# Side-chain replacements in a minibinder against a DUF83 domain-containing protein

The target was a DUF83 domain-containing protein: MSRLLNILYNYEIVSQNDTKTIWVTELSRCLRRSYLMRKEGKTKVGLNEAMKMHIGTGLHMRLQSLLRKHGFETEVRVQRKTALGFQIVGRIDVYDKEENTIYELKYTHNDKLDSVRLNNYLRQLNYYIEMANAMKGYLVIVHADGSVEEIKRDWAETDLEKRTNAYGIYVDENILPPRKNRPDAECIECPFYNFCWGNRNGVRQ

The starting minibinder was: SEEAKEERKAQLEFIKLYKEVKELEENGEESDDEEVKEVRALMDELDEDDFDDGQDRALAIFDKYYKRKKKKRK

Here is the predicted structure of the unmutated complex.
């Protein structure tokens, strides 16, 4: 493998080390994955996932730069504290102050987004809408063929505080969150797939 | 607040009980512990197929557990 590819494929996700600070991106997906990544501190992703993350980051930077020129705010921090003392922190991709509207930008290689990832993206959007007291928000999905989808959500109360408290306790008390009952599309791409599903005996029970 | 402290304690107790129930299920074992039995019964009430993932189900089970625990204190 060339030196260029070795550099590009060396992608690590750095996790928050303050056990009382919890990111919306941790809450929006499998809590067990988020817990394991946090306990590792730095998680090296697979080679194909590294390139997907570079592409997604590039899209975000380019589109956000353009939108800032048109008066949109980008990378907007929001935060909230739960009754149990956990600090929830998020970073909103795009905010339209004039319409009090959130836009969450996602890139996908797939022609059709699976229901698991779609639900995770919508959960993330719904949490941002609630936290920011936005009137509405859009999940904007950009596909590899250049097609774009929009999915609208209006402000609604969510399970944000309950899910934050549960995850916060898992992290704070060093308790592994429960595994899913069976692997799904999220598990297939998870760096901890073998930890969760690689049974020593290899026998389903 | 005092209510927050009680909720945190209850949630931690539930997390430990839920983990124990899942381990017993994997081993095909039963327990005489009344709280373990209660959590098992709540799991039976909430069909896995009604939830996108098991963590949403676990939150729903906790909700029922906590409501029952508050009722017993009163």
């Amino acid at each position: 493998m060339s030196r260029l590819l070795n550099i590009l494929y060396n992608y690590e996700i750095v996790s928050q080390n303050d056990t009382k600070t919890i990111w919306v991106t941790e809450l929006s997906r499998c809590l067990r994955r988020s817990y394991l990544m946090r306990k590792e501190g730095k998680t090296k992703v697979g080679l194909n996932e590294a390139m997907k993350m570079h592409i997604g980051t590039g899209l975000h930077m380019r589109l956000q730069s353009l939108l800032r020129k048109h008066g949109f705010e980008t990378e907007v921090r929001v935060q909230r504290k739960t009754a149990l003392g956990f600090q929830i922190v998020g970073r909103i991709d795009v905010y339209d102050k004039e319409e009090n509207t959130i836009y969450e930008l996602k890139y996908t290689h797939n022609d059709k987004l699976d229901s698991v990832r779609l639900n995770n993206y919508l959960r993330q959007l719904n949490y941002y809408i609630e936290m920011a007291n936005a009137m509405k928000g859009y999940l904007v999905i950009v596909h590899a063929d250049g097609s774009v989808e929009e999915i609208k959500r209006d402000w609604a109360e969510t399970d944000l505080e309950k899910r934050t408290n549960a995850y916060g306790i898992y992290v704070d008390e060093n308790i592994l969150p429960p595994r899913k009952n069976r692997p799904d599309a999220e598990c297939i791409e998870c760096p901890f797939y073998n930890f969760c599903w690689g049974n020593r005996n290899g026998v389903r029970q | 607040s005092e209510e927050a402290k009680e909720e945190r304690k209850a949630q931690l107790e539930f997390i430990k009980l839920y983990k124990e129930v899942k381990e017993l299920e994997e081993n095909g074992e039963e327990s005489d512990d009344e709280e373990v039995k209660e959590v098992r019964a709540l799991m039976d009430e909430l069909d896995e197929d009604d939830f996108d993932d098991g963590q949403d189900r676990a939150l729903a089970i906790f909700d029922k557990y906590y409501k029952r625990k508050k009722k017993k204190r009163k």

Every structure and every effect on binding described here came from computation rather than experiment.

1. The first replacement, Q to M at position 11 in the binder's first helix, was predicted to boost binding. Methionine kept the glutamine's contacts with target N165 and I169 and added A166, suggesting that this patch preferred a nonpolar side chain. Binder L12 also reached target I169, and binder D53 paired with target R123. This became the working design.

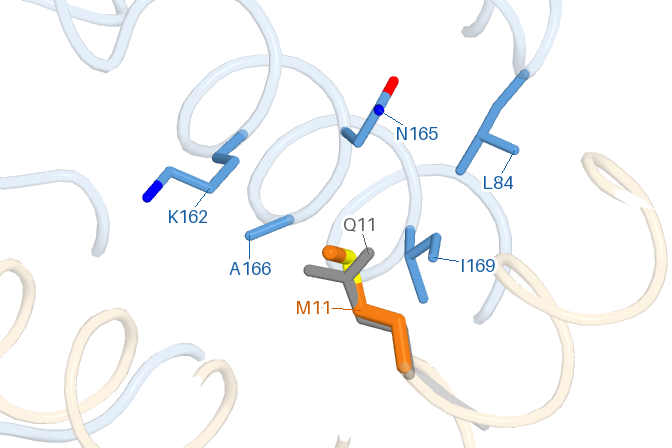
Q to M at position 11, with the old side chain in gray, the new one in orange, and target residues including N165, A166 and I169 in blue. Throughout, dashed lines are the polar contacts of just the one model drawn; the text goes by what most predictions agree on, which may be fewer bonds.

2. One helical turn away, R to Y at position 8 gave a predicted gain and was kept. Arginine had formed salt bridges with target D172 and E173 but sat near the target's positive K20. Tyrosine hydrogen-bonded to both acids and lay against target L84, I169 and E173, probably offering a useful packing surface without the repulsion.

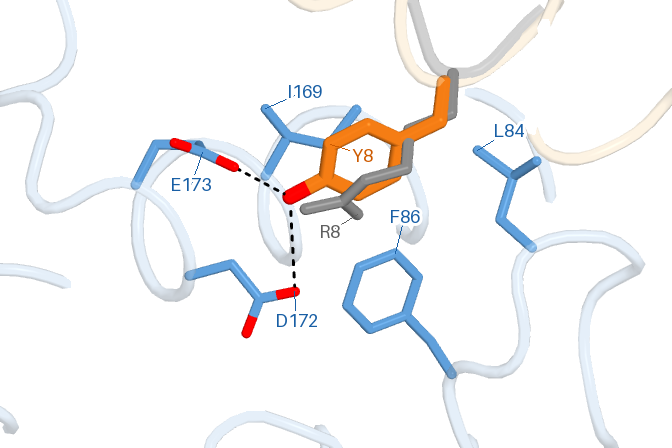
R to Y at position 8, with target L84, I169, D172 and E173.

3. With I to L at position 15, the design ranked about the same, and the replacement was set aside. Leucine still touched target I169 and Y170 but exchanged I175 for A166. New contacts appeared elsewhere, while binder D56 lost its salt bridges to target R123 and R163, so the changes may have cancelled.

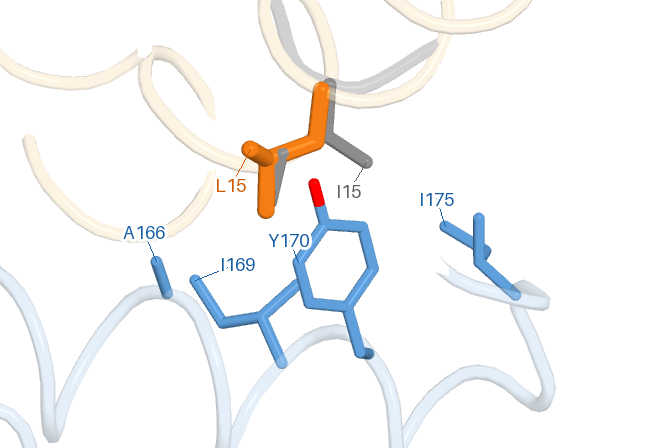
I to L at position 15, with target A166, I169, Y170 and I175.

4. Combining I to L at position 15 with K to A at position 19 was predicted to strengthen binding, and both entered the working design. The lysine had only grazed target I175 and L176, whereas alanine settled against P178. Binder K22 also met that proline, and binder E26 met target R179. Since L15 alone had made no difference, the smaller residue at 19 probably helped, perhaps by accommodating this target loop.

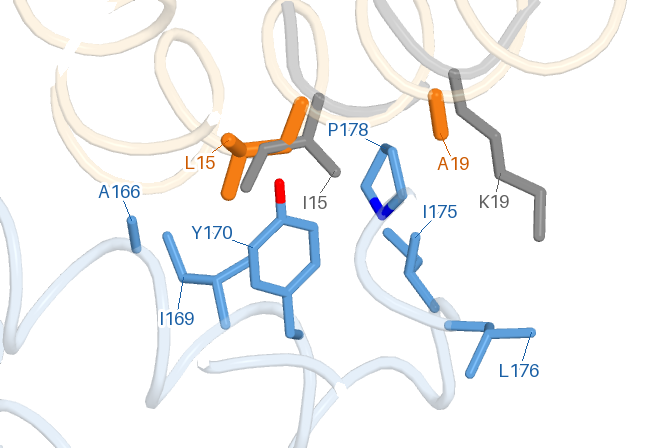
I to L at position 15 and K to A at position 19, with target A166, I169, Y170, I175, L176 and P178.

5. Further along the first helix, E to Q at position 26 left predicted binding essentially unchanged and was not kept. Glutamate's packing and salt bridge with target R179 gave way to a hydrogen bond with that residue's backbone, apparently an even trade.

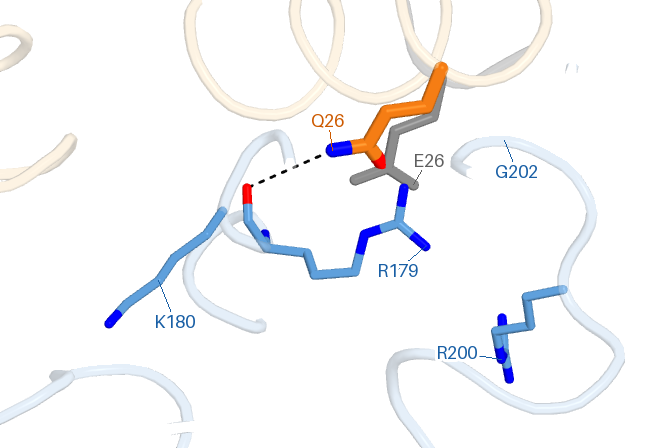
E to Q at position 26, with target R179, K180, R200 and G202.

6. Pairing E to Q at position 26 with G to P at position 54, in the third helix, ranked level with the working design. Q26 again bonded to the backbone of target R179, and proline touched target K180 where glycine had no lasting contact. The added contact brought no evident benefit, and neither replacement was retained.

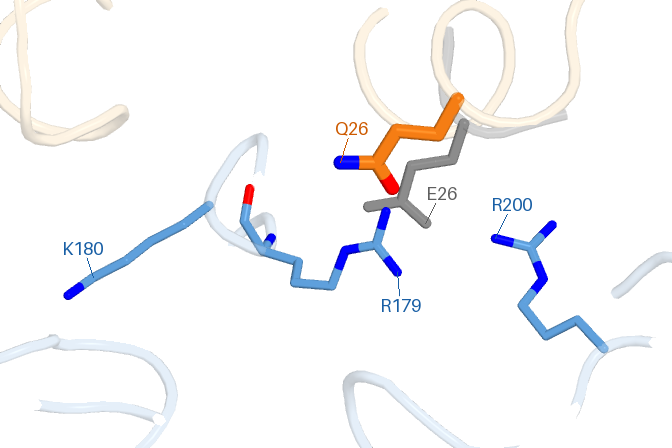
E to Q at position 26, with target R179, K180 and R200.

7. A design carrying A to I at position 10, E to Q at position 26 and D to E at position 56 ranked higher, and all three were carried forward. Q26 now hydrogen-bonded to target N181 and the backbone of R179 and K180. Position 10 had no steady target contact in either form, while position 56 went from brushing target R123 and R163 to lying near the like-charged D159. The extra hydrogen bonds may have helped, but Q26 alone had been neutral, and no single replacement could be credited.

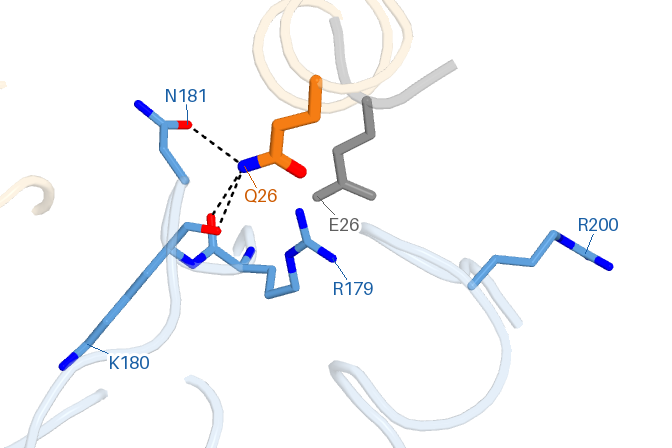
E to Q at position 26, with target R179, K180 and N181.

8. Q to E at position 26, together with Q to A at position 55, produced no clear predicted change, so the working design stood. Glutamate traded the glutamine's hydrogen bonds for packing and a salt bridge with target R179. In the third helix, alanine stayed against target L31 but no longer reached R163. Either both changes mattered little or they offset each other.

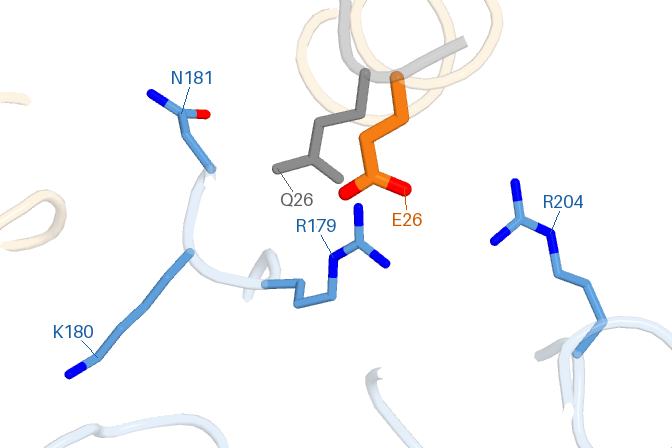
Q to E at position 26, with target R179, K180, N181 and R204.

9. K to M at position 22 and Q to D at position 55 were together predicted to boost binding, and both were adopted. Methionine remained on target P178 but gave up the lysine's hydrogen bond to N181. Aspartate kept the contact with target L31, hydrogen-bonded to its backbone and formed a salt bridge with R163. A short acid seemed well suited to sit between a backbone amide and an arginine, although its contribution was not separated from the methionine's.

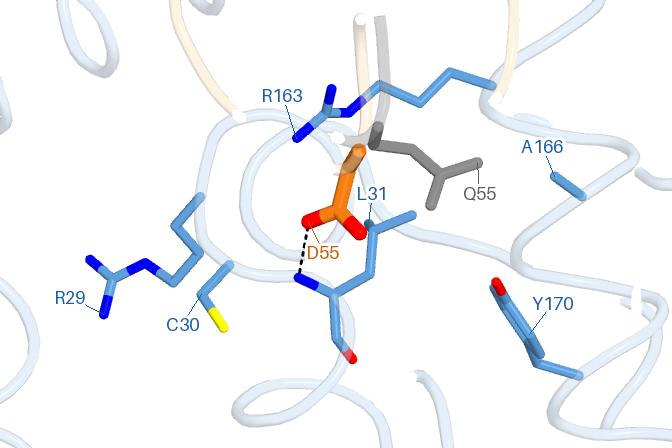
Q to D at position 55, with target R29, C30, L31 and R163.

10. Tried alone, G to P at position 54 ranked about the same and was left out. Proline only skimmed target K180, and new contacts elsewhere, including binder E48 with target N181, did not shift the ranking. As in design 6, proline appeared to be merely tolerated.

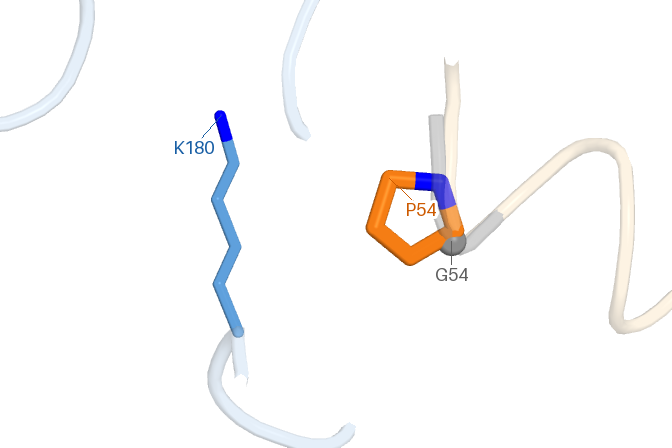
G to P at position 54, with target K180.

11. Q to E at position 26 with D to E at position 55 brought a predicted loss, and both were dropped. E26 formed salt bridges with target R179 and R200 in place of the glutamine's hydrogen bonds. E55 still touched target L31 and R163 but lacked the aspartate's backbone hydrogen bond and salt bridge. Because exchanging E and Q at 26 had been neutral on its own, the likelier cause was the extra methylene at 55 displacing the carboxylate.

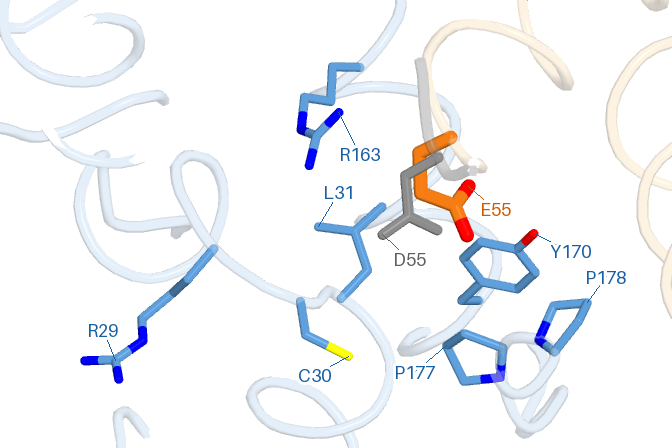
D to E at position 55, with target L31, R163, Y170 and P178.

12. Y to I at position 8 was predicted to weaken binding sharply. Tyrosine had spanned target L84, F86, I169 and E173 and hydrogen-bonded to E173, whereas isoleucine reached only L84. Hydrophobicity alone apparently could not substitute for the ring's reach and its hydroxyl, and Y8 stayed.

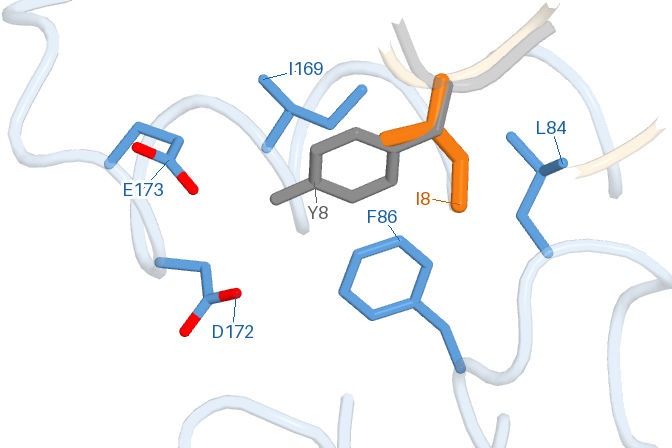
Y to I at position 8, with target L84, F86, I169 and E173.

13. The design with E to D at position 7, L to I at position 12 and E to D at position 23 ranked lower and was discarded. The shorter D7 nearly lost touch with target L84, I12 kept the contacts with target I169 and E173, and position 23 remained off the interface. Binder Y8 also stopped packing against E173. Lost packing may have been responsible, as may the lower helix propensity of all three new residues, but none was tested alone.

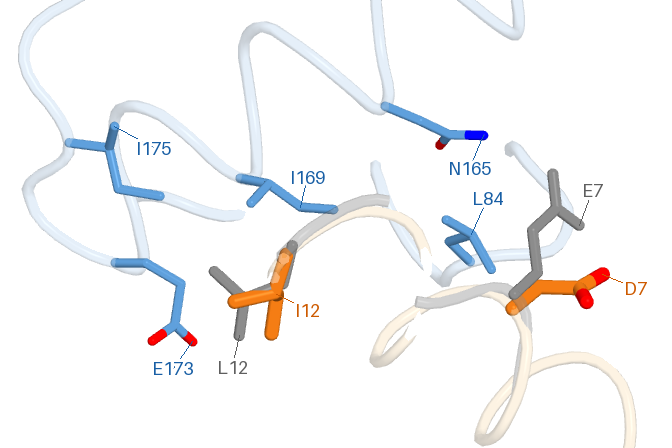
L to I at position 12 and E to D at position 7, with target L84, I169 and E173.

14. In the third helix, L to S at position 59 was predicted to diminish binding and was rejected. Leucine had rested against target D159, K162 and R163, presumably on the aliphatic parts of those charged side chains, while serine scarcely reached K162. Binder D53 also lost its salt bridge to target R163, and binder D55 its hydrogen bond to target L31, suggesting that the leucine helped position its polar neighbors.

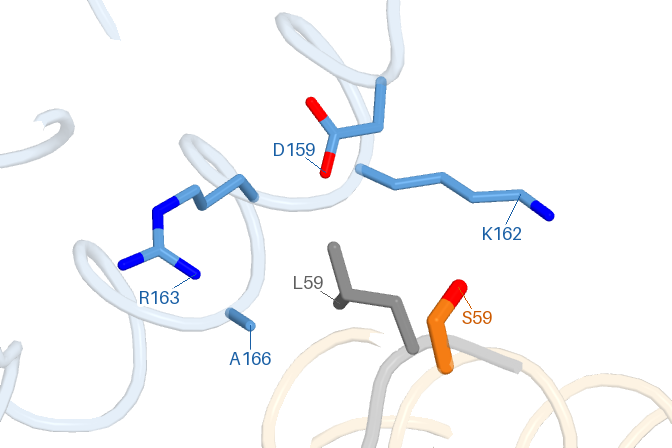
L to S at position 59, with target D159, K162 and R163.

15. E to A at position 6 had no appreciable effect on predicted binding. This was consistent with neither side chain making steady contact with the target, and the working design kept E6.

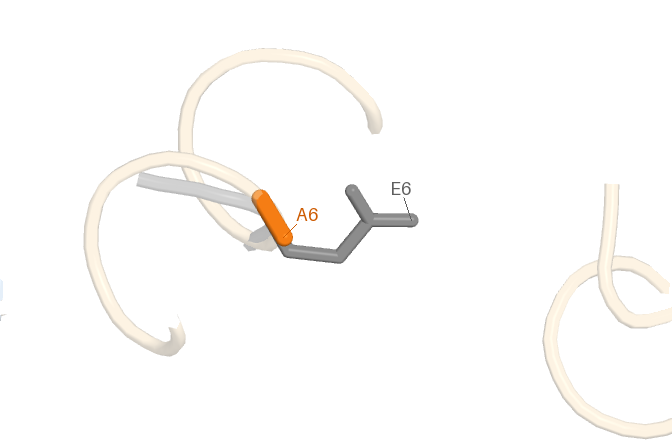
E to A at position 6, with no target residue near enough to be drawn.

16. K to D at position 9 with L to K at position 12 ranked on a par with the working design and was not adopted. Position 9 did not engage the target before or after. K12 lay against target I169 and E173 as leucine had, its methylene chain probably supplying similar packing.

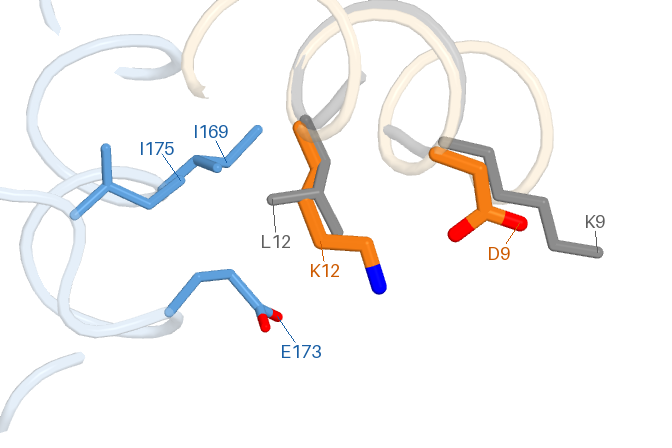
L to K at position 12 and K to D at position 9, with target I169, E173 and I175.

The best overall was design 9, which ranked far higher than the start and had a confidently predicted interface: SEEAKEEYKIMLEFLKLYAEVMELEQNGEESDDEEVKEVRALMDELDEDDFDDGDERALAIFDKYYKRKKKKRK

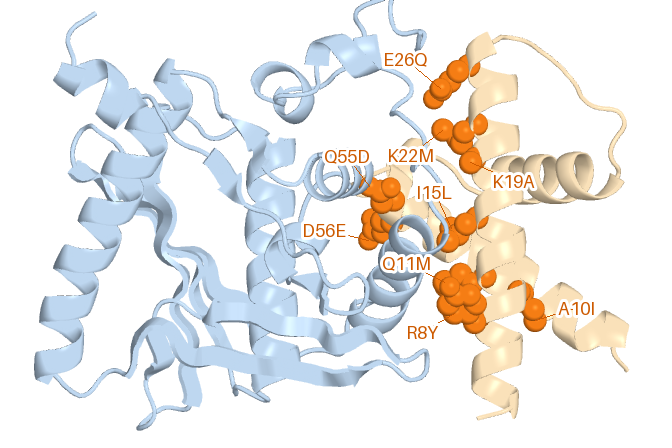
The final complex, with the target in pale blue, the binder in pale orange, and side chains that differ from the start as orange spheres.

Taken together, the predictions favored a first helix with large, mostly nonpolar side chains against the target surface around L84, A166 and I169. Binder Y8, with its ring and hydroxyl, and M11 had the clearest support, flanked by L12 and L15, where lysine and isoleucine respectively did about as well. Along the target loop from P178 to N181, the predictions favored a small residue at binder position 19. M22 and Q26 also met that loop but, like I10 and E56, were adopted only in combinations.

On the third helix, the predictions favored a bulky hydrophobic residue at 59 and, less certainly, a short acid at 55 linking target L31 and R163. They argued against replacing the ring at 8 with a shorter aliphatic group, putting a small polar residue at 59, combining D7, I12 and D23, and probably lengthening the acid at 55. The replacements tried at 6, 9 and 54 offered no predicted gain.